Walking an antibody Fv across a YlbG family protein, one mutant at a time

The target is a YlbG family protein from the Terrabacteria group, possibly just one domain of it. The binder is an antibody Fv, a VH paired with a VL, and residues are numbered straight along each chain as shown. Every structure and every binding verdict here is computed, not measured, so whether any of these designs really binds is unknown.

Target sequence: MEIARKLLIVYYNNPNCLKKVASFGNLIYHSTKLRYAYIYVDEKNHKQIMESIKKINGVIKVEVSLNDLSDLRFNI

Starting design: VH: QVQLLESGAELARPGASVKLSCKASGYTFTIYNMQWVRQRPGQGLEWIGAINPKKGRTRYSQKFKGKATLTADTSSSTASMQLSSLASEDSAVYYCARLTVRTNYWGQGTSVTVSS VL: DIQMTQSPSSLSASLGGKVTITCKANQDIRDDVAWYQHKPGKGPRLLIYYADSLASGISSRFSGSGSGRDYSFSISNLEPEDAATYYCLQYSSLTLTFGGGTKLEIK

Folding the sequences together gives this model.
């Protein structure tokens, strides 16, 4: 069965952007100390979503995992 | 700056096992998966597998199931690959790599030579 | 695992020319393809991601195209430093697959 999501790693310098970032998918984790967030987005649109998140004021960098090995559970 | 430092060259007999290591620095080890890739002499790149260092979850190429075992030690920021039941076709350079869609960092490679 | 068939396996071309390399997947990979350059003694270098997006710091002489199962990579205005082996990489599934590689010689 094909996995229908991609994990994005979003680095930011202003946490005010996280609400806008989260609107693109399922933000499952963020580290206020290290200033990054994990967000699952729809695989079908993940290229476009990555480009959109890159443009959000306060977002520094977006990385996209090649293969989803994340079995992360929310601990927040 | 991101660095991946791999262990030194290995010389082994057929049927033996070796364990290769990859020490990461310059980033938070648990944020990214670690990939393993090999190149046999005169051949192309082959993906072996990947590990999520935070949870230890792995995926392997079908070809390398039963051959390779990936582990990670978060306290030392070290990913490891054990190769078992070595044969001459396992002689290759083995790379660890931190790859995303947009970025790539590669270790320097570890030569493994299997000879009788 | 998804299979990637890359062609040609080797290629010779002149300075200032253009070359095109292809990869075909055995299923739809939805543009989840990268192109890497690999030179002896160096680690592979990412050139193209998402089939047609140029990686940071990479010359626009490198380009990619394609969709579905069929993908192409081109180098225009060839320079001596382009002599290398080139690989496609699919990342559409939980496992990754490199193409078999194309060795480019500049004559």
């Amino acid at each position: 069965m094909e996995i229908a999501r991609k994990l994005l790693i979003v680095y930011y310098n202003n946490p005010n952007c996280l609400k806008k970032v989260a609107s693109f998918g399922n933000l499952i984790y963020h580290s206020t100390k290290l200033r990054y967030a994990y967000i699952y987005v729809d695989e079908k649109n993940h290229k476009q979503i990555m480009e959109s998140i890159k443009k959000i004021n306060g977002v520094i960098k977006v990385e996209v995992s090649l293969n989803d090995l994340s079995d992360l559970r929310f601990n927040i | 700056q991101v660095q991946l430092l791999e262990s030194g060259a290995e010389l082994a007999r057929p049927g033996a096992s070796v364990k290769l290591s990859c020490k990461a620095s310059g980033y938070t080890f648990t944020i990214y998966n670690m990939q393993w890739v090999r190149q046999r002499p005169g051949q192309g790149l082959e993906w072996i597998g990947a590990i999520n260092p935070k949870k230890g979850r792995t995926r392997y190429s079908q070809k390398f199931k039963g051959k390779a075992t990936l582990t990670a030690d978060t306290s030392s920021s070290t990913a490891s690959m054990q190769l078992s039941s070595l044969a001459s076709e396992d002689s290759a350079v083995y790379y660890c790599a931190r790859l995303t869609v947009r970025t790539n960092y590669w270790g320097q490679g570890t030569s493994v030579t299997v000879s009788s | 695992d998804i299979q990637m068939t890359q062609s040609p396996s080797s290629l010779s071309a002149s300075l200032g020319g253009k070359v095109t390399i292809t990869c075909k997947a055995n299923q739809d990979i939805r543009d989840d393809v990268a192109w890497y350059q690999h030179k002896p003694g160096k680690g592979p270098r990412l050139l193209i991601y998402y089939a047609d997006s140029l990686a940071s710091g990479i010359s626009s002489r490198f380009s990619g195209s394609g969709s579905g199962r069929d993908y192409s990579f081109s180098i225009s205005n060839l320079e001596p430093e382009d002599a290398a082996t080139y690989y496609c990489l699919q990342y559409s599934s939980l496992t990754l697959t490199f193409g078999g590689g194309t060795k480019l010689e500049i004559k």

In the starting model, VH does much of the work. Ile31 and Tyr32 in CDR-H1 sit on target Ile9, with Ile31 also against Tyr36 and Tyr32 reaching Tyr11 and Glu63. CDR-H2 covers the loop around target Leu69 and Asp71, while CDR-H3 runs along Glu63, Val64 and Leu66. On the other side, VL Tyr50 and Asp52 meet target His46 and Lys47, and CDR-L3 touches Lys6, Leu66 and the Asn67-Asp68 stretch. The site is mixed: greasy patches broken up by charges of both signs. Each mutant below is compared with the baseline, meaning the best design so far.

1. The first mutant carries three mutations, VH R57K, VL R30S and VL L96H, and it is predicted to bind the target far less tightly than the baseline, which stays as it was. In the baseline, VH Arg57 forms a salt bridge with target Asp71 and touches Leu69, VL Arg30 only grazes Glu43, and VL Leu96 rests on Leu66 and Asn67. None of the three new side chains can be placed reliably. Swapping greasy Leu96 for polar histidine may hurt beside Leu66, but the mutations arrive together and the blame can't be divided.

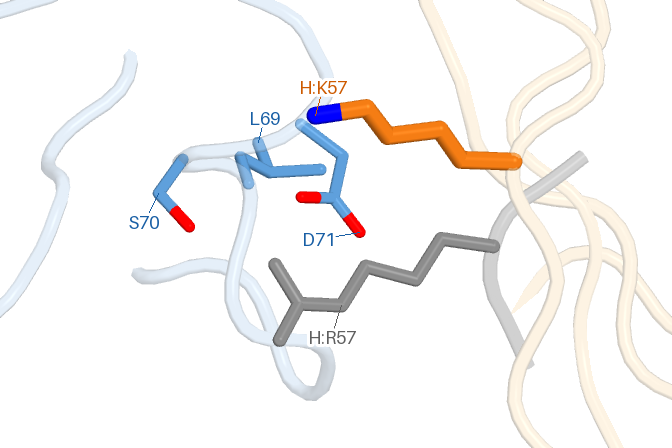
VH R57K near target Leu69, Ser70 and Asp71, with the old side chain in gray, the new one in orange and the target's residues in blue. Each close-up shows one of several predicted models, with close polar atoms joined by dashes; some don't hold up in repeat predictions, and the text doesn't count them.

2. Next is VH T100L, and it would seem that this mutation leaves predicted affinity much lower; the baseline stands. Thr100, in CDR-H3, hydrogen-bonds to target Glu63 and lies against it. The model gives Leu100 no dependable position. Leucine's side chain can't hydrogen-bond, so a likely reason is that it leaves a charged neighbor without a polar partner.

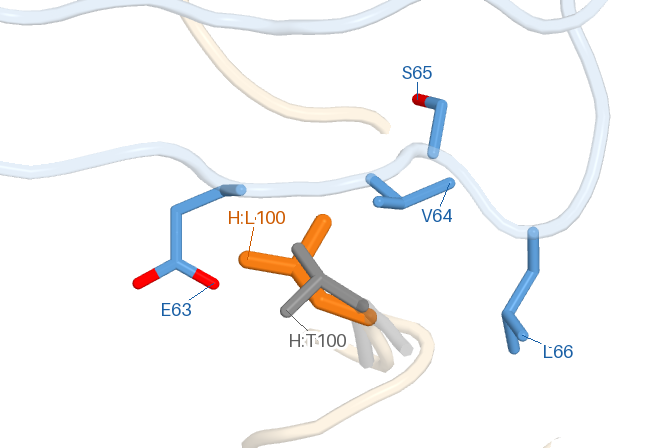
VH T100L near target Glu63, Val64, Ser65 and Leu66.

3. With VH R57E assessed on its own, the binder is predicted to underperform the baseline by a wide margin, so the baseline is kept. Arg57 pairs with target Asp71; Glu57 merely brushes Leu69 and Ser70, and VL Leu94 loses its contact with Asp68. The mutation puts a negative charge where the target already has one, so repulsion probably contributes.

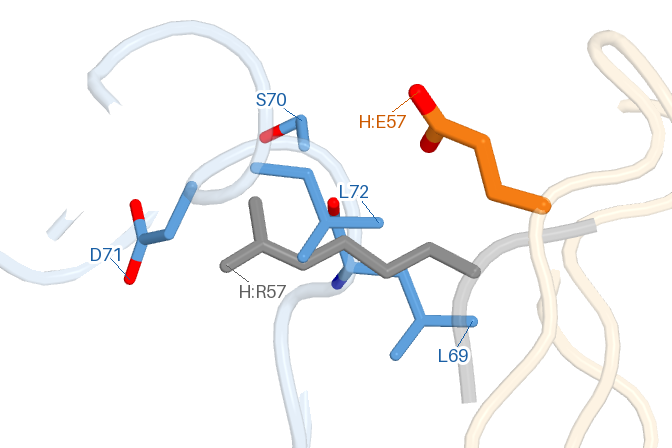
VH R57E near target Leu69, Ser70, Asp71 and Leu72.

4. Binding-wise, the VH L99R mutant is badly impaired in the prediction, and the baseline doesn't change. Leu99 is a CDR-H3 residue leaning on target Leu66, one greasy side chain against another. Arg99 has no trustworthy placement. A long charged side chain is a poor match for leucine, which may be part of the problem.

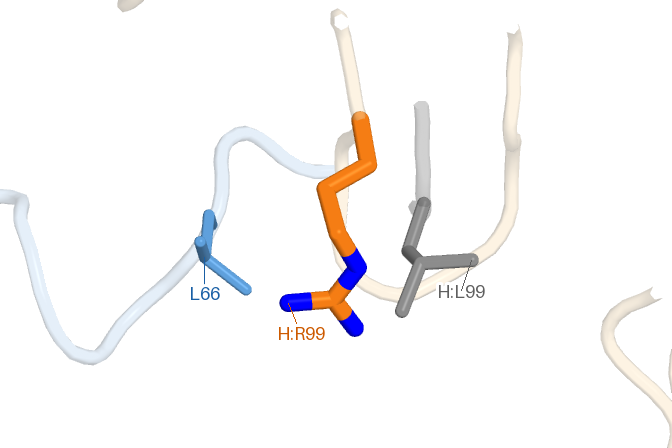
VH L99R near target Leu66.

5. The VH I31T mutant is predicted to bind far less tightly than the baseline, which carries on. Ile31 sits in CDR-H1 against target Ile9 and Tyr36, and its backbone hydrogen-bonds to Tyr38. With threonine there, the model settles on no clear arrangement. Threonine is smaller and more polar than isoleucine, so it plausibly offers less to this greasy patch.

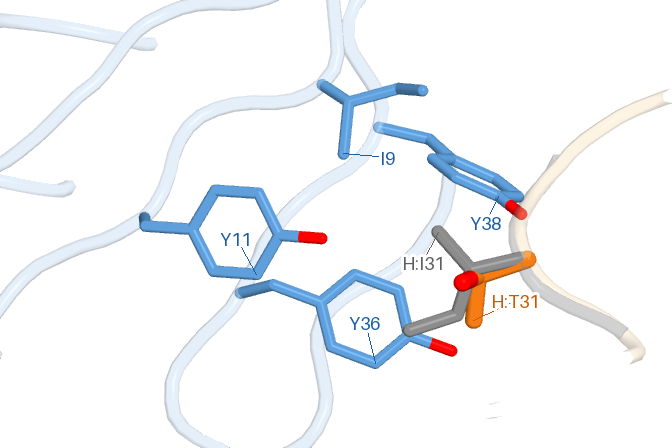
VH I31T near target Ile9, Tyr11, Tyr36 and Tyr38, with the mutant laid onto the earlier design's pose.

6. Same position, different chemistry: VH I31R. It would seem that this mutation also leaves predicted affinity much lower, and the baseline holds. The contacts at stake are again Ile9, Tyr36 and Tyr38 on the target, and Arg31 can't be positioned with any confidence. Here the likely trouble is a charge brought to a greasy spot.

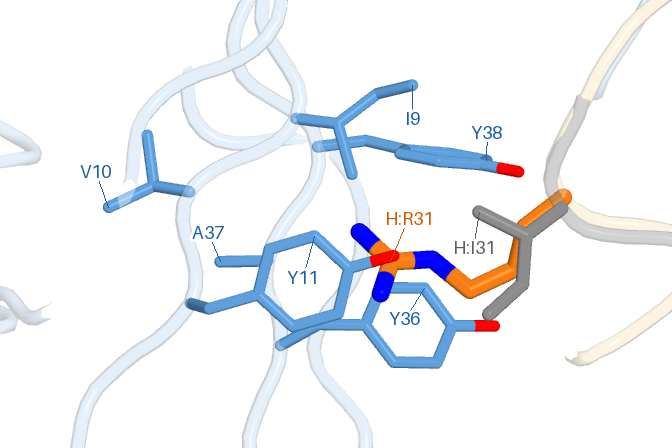
VH I31R near target Ile9, Val10, Tyr11, Tyr36, Ala37 and Tyr38, with the mutant laid onto the earlier design's pose.

7. With VH R102T assessed, the binder is predicted to outperform the baseline, and it becomes the new baseline. Arg102, in CDR-H3, touches target Met50 and its side chain hydrogen-bonds to the backbone of Val62, but it also sits close to Lys54, another positive charge. Thr102 makes no lasting contact with the target at all. Relief from that like-charge clash is a reasonable explanation. Elsewhere, VH Tyr32 picks up a hydrogen bond to Glu63.

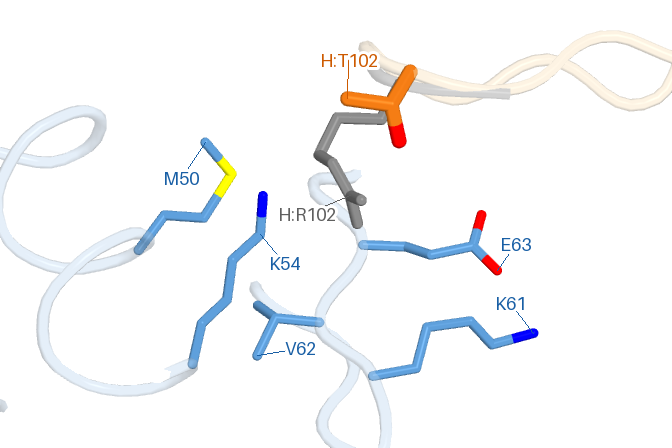
VH R102T near target Met50, Lys54, Lys61, Val62 and Glu63.

8. Back to CDR-H2 with VH R57Q: binding-wise, this mutant is predicted to be essentially unchanged, and the baseline is retained. Arg57 has its salt bridge to target Asp71 and its contact with Leu69. Gln57 gives up the salt bridge, keeps Leu69 and adds Arg73. Glutamine is neutral, so unlike glutamate it brings no negative charge toward Asp71, which may be why it is tolerated.

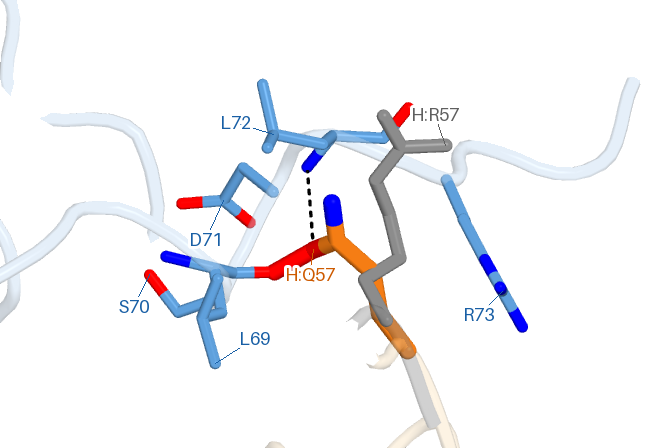
VH R57Q near target Leu69, Ser70, Asp71, Leu72 and Arg73.

9. The VH T100F mutant is predicted to bind far less tightly than the baseline, which remains in place. Thr100 hydrogen-bonds to target Glu63. Phe100 loses that bond yet touches more of the target: Ile9, Glu63, Val64 and Ser65. VH Thr103 also moves against Glu63. More contact evidently doesn't compensate; as with leucine here, the lost polar partner for Glu63 is a likely factor.

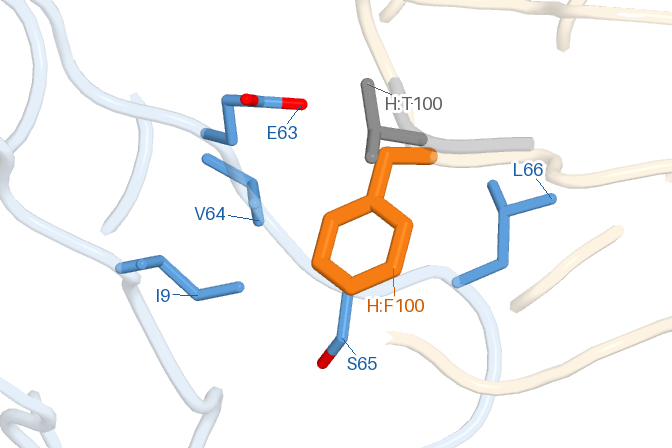
VH T100F near target Ile9, Glu63, Val64, Ser65 and Leu66.

10. VH L99G comes next, and it would seem that this mutation leaves predicted affinity much lower, so the baseline stays. Leu99 covers target Leu66, while Gly99, with no side chain to offer, just skims it. VL Arg30 gains contact with Glu43 and VL Ser53 a hydrogen bond to Lys47, but VH Thr100 loses its bond to Glu63 and VL Tyr50 its bond to His46. Losing the greasy side chain probably matters.

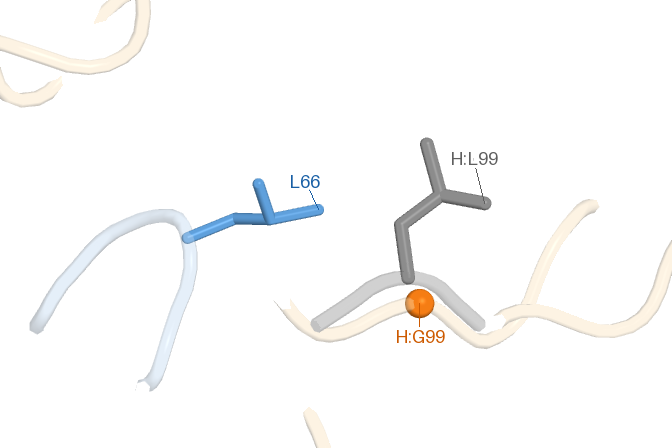
VH L99G near target Leu66.

11. With VL Y50W assessed, the binder is predicted to perform like the baseline, which is not replaced. Tyr50, in CDR-L2, hydrogen-bonds to target His46 and lies on His46 and Lys47. Trp50 does all of that and also reaches Met50 and Val64. Both are large aromatics that can hydrogen-bond, which fits the similar result, though the contacts don't show why the extra reach earns nothing.

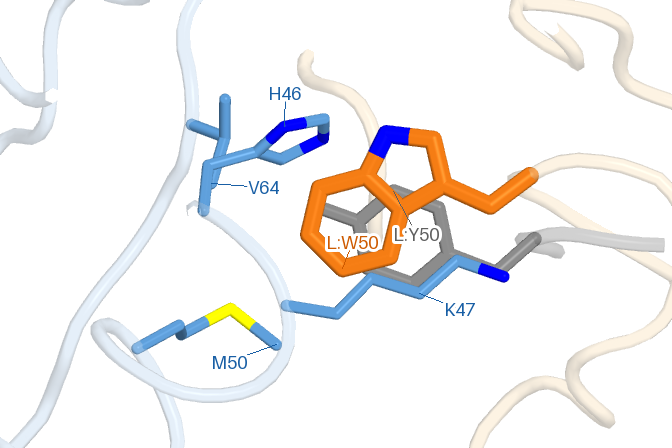
VL Y50W near target His46, Lys47, Met50 and Val64.

12. Binding-wise, the VH L99P mutant is predicted to be severely impaired, and the baseline is unaltered. Pro99 still touches target Leu66, just as Leu99 does. The losses are nearby: Tyr32 no longer lies on Tyr11, and Thr100 and Thr103 both lose hydrogen bonds to Glu63. Proline stiffens a backbone, so it may be disturbing the loop rather than its own contact.

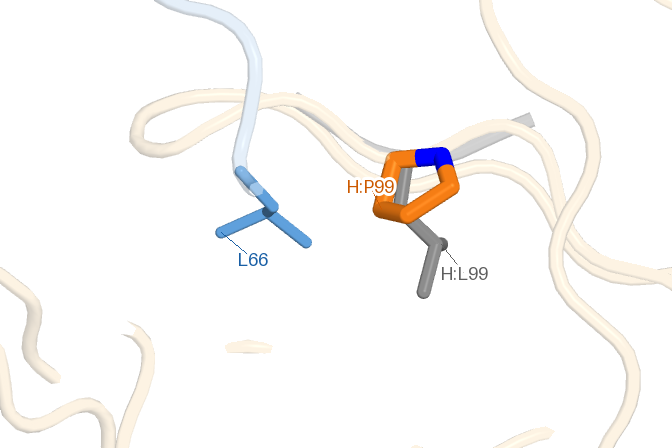
VH L99P near target Leu66.

13. The VL L94N mutant is predicted to bind more tightly than the baseline and takes its place. Leu94, in CDR-L3, hydrogen-bonds through its backbone to target Asn67 and rests on Asp68. Asn94 keeps both and adds a side-chain hydrogen bond to the backbone of Asp68. A polar side chain suits this polar stretch, which probably helps. VH Asn33 also gains a hydrogen bond to Ser65.

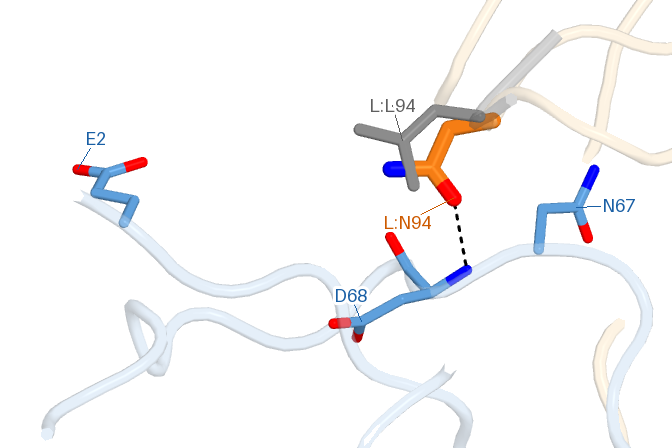
VL L94N near target Glu2, Asn67 and Asp68.

14. For VL S92G, it would seem that predicted affinity stays about where it was, and the baseline is kept. Ser92 only skims target Glu43, and Gly92 does the same. VH Asn33 loses its hydrogen bond to Ser65, without visible cost. A small side chain doing so little here is easily spared.

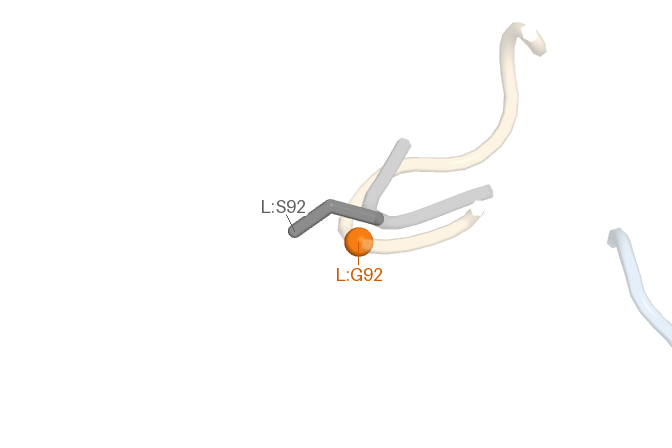
VL S92G, with no target residue close enough to be drawn.

15. Another triple: VH T103V, VL Y91K and VL S92F. Assessed together, they give a binder predicted to outperform the baseline, and it becomes the new one. Val103 touches target Glu63 but gives up Thr103's hydrogen bond to it. Lys91 keeps Tyr91's contacts, a backbone hydrogen bond to Lys6 and packing against Leu66. Phe92 replaces a serine that grazed Glu43 with contact to Ile3 and Glu43, plus a backbone hydrogen bond to Lys6. VH Asn52 also gains a hydrogen bond to Ser70, while VH Arg57 lets go of Leu69. Phe92 adds the most new contact, but nothing separates the three mutations, so none can claim the gain.

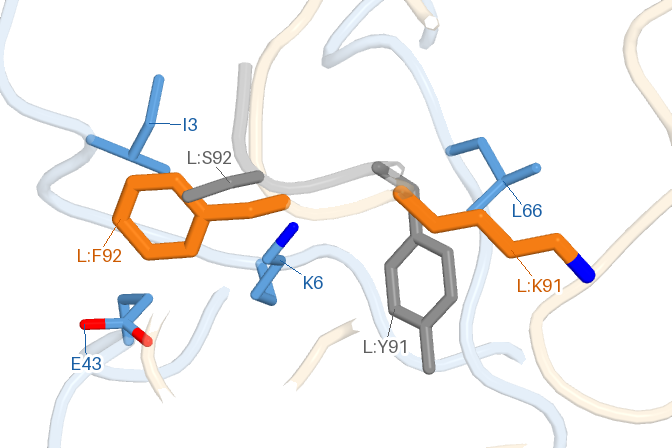
VL Y91K and VL S92F near target Ile3, Lys6, Glu43 and Leu66.

16. Binding-wise, the VH I31V mutant is predicted to be about unchanged, and the baseline continues. Val31 reproduces Ile31's contacts: target Ile9, Tyr36 and the backbone hydrogen bond to Tyr38. Valine is slightly smaller but just as greasy, which would explain the tie.

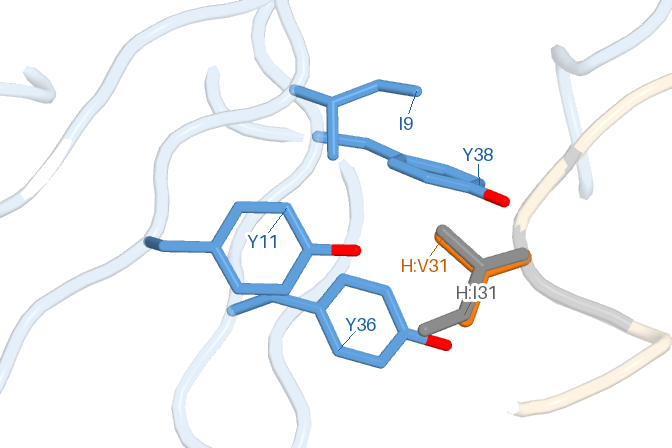
VH I31V near target Ile9, Tyr11, Tyr36 and Tyr38.

17. The VL D31V mutant is predicted to bind far less tightly than the baseline, which survives. Asp31, in CDR-L1, only skims target Lys47, and Val31 only skims Tyr36. Yet the whole pose shifts: VH Lys54 loses its hydrogen bond to Tyr29, and VL Phe92 comes off Ile3. Removing a negative charge near a lysine may contribute, but such slight contacts don't explain a drop this large.

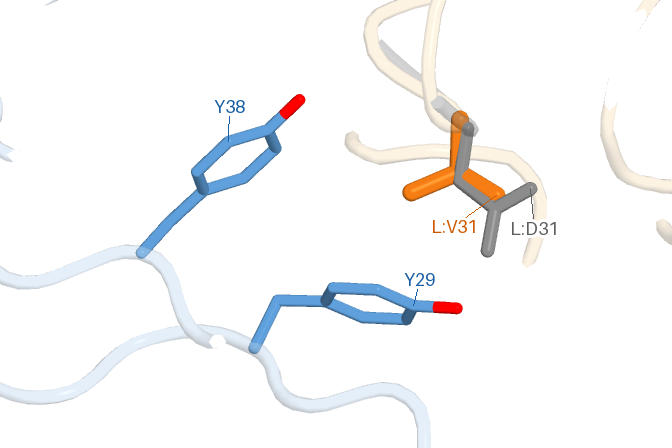
VL D31V near target Tyr29 and Tyr38, with the old binder laid onto the new pose.

18. With VH Y32R, it would seem that predicted affinity ends up much lower, and the baseline is not displaced. Tyr32 rests on target Ile9 and Glu63 and hydrogen-bonds to both Tyr11 and Glu63. Arg32 can't be placed reliably. Its positive charge ought to suit Glu63, so the loss of the aromatic ring, which serves greasy and polar neighbors at once, is the likelier reason.

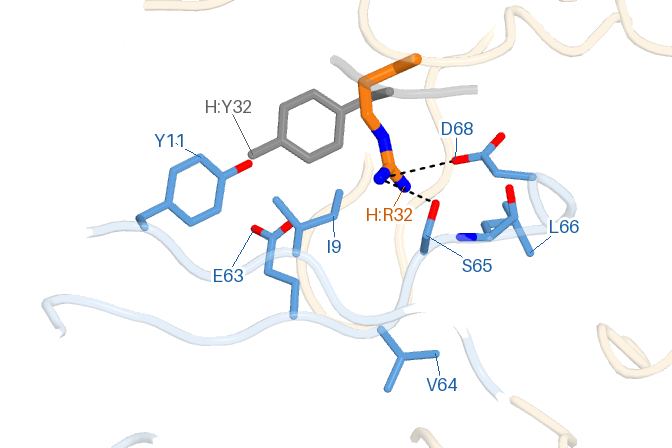
VH Y32R near target Ile9, Tyr11, Glu63, Val64, Ser65, Leu66 and Asp68.

The overall best is therefore the mutant from paragraph 15, carrying VH R102T and T103V with VL Y91K, S92F and L94N. It is predicted to bind far better than the starting design, in a pose the model is confident about.

Final design: VH: QVQLLESGAELARPGASVKLSCKASGYTFTIYNMQWVRQRPGQGLEWIGAINPKKGRTRYSQKFKGKATLTADTSSSTASMQLSSLASEDSAVYYCARLTVTVNYWGQGTSVTVSS VL: DIQMTQSPSSLSASLGGKVTITCKANQDIRDDVAWYQHKPGKGPRLLIYYADSLASGISSRFSGSGSGRDYSFSISNLEPEDAATYYCLQKFSNTLTFGGGTKLEIK

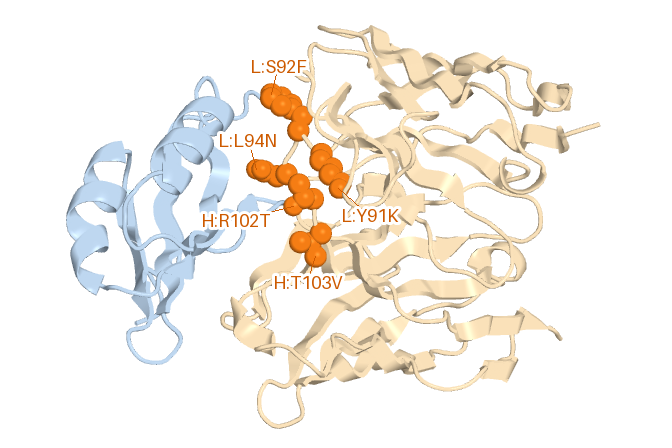
The whole final complex, with the target in pale blue, the binder in pale orange and the side chains that differ from the start as orange spheres.

So what does this target want from a binder? The predictions favor a greasy, branched residue at VH 31, against target Ile9 and Tyr36: isoleucine and valine are equivalent, while threonine and arginine fail. Next door, they favor keeping Tyr32, at least over arginine. In CDR-H3, Thr100 beats both leucine and phenylalanine beside Glu63, although its hydrogen bond is absent from the final model, so that bond can't be the whole story. Leu99 beats arginine, glycine and proline, even though its own contact is modest. At VH 102, avoid a positive charge facing Lys54.

At VH 57, arginine and glutamine both serve, but glutamate near Asp71 does not; lysine was only seen in a losing triple, so its case is open. On VL, a large aromatic suits position 50 over His46 and Lys47, asparagine suits 94 beside Asn67 and Asp68, and Asp31 is best left alone, for reasons that aren't clear. Phenylalanine at VL 92 looks promising against Ile3, but its credit is shared with VL Lys91 and VH Val103. More broadly, matching charge and polarity counts for more in these predictions than simply adding contact.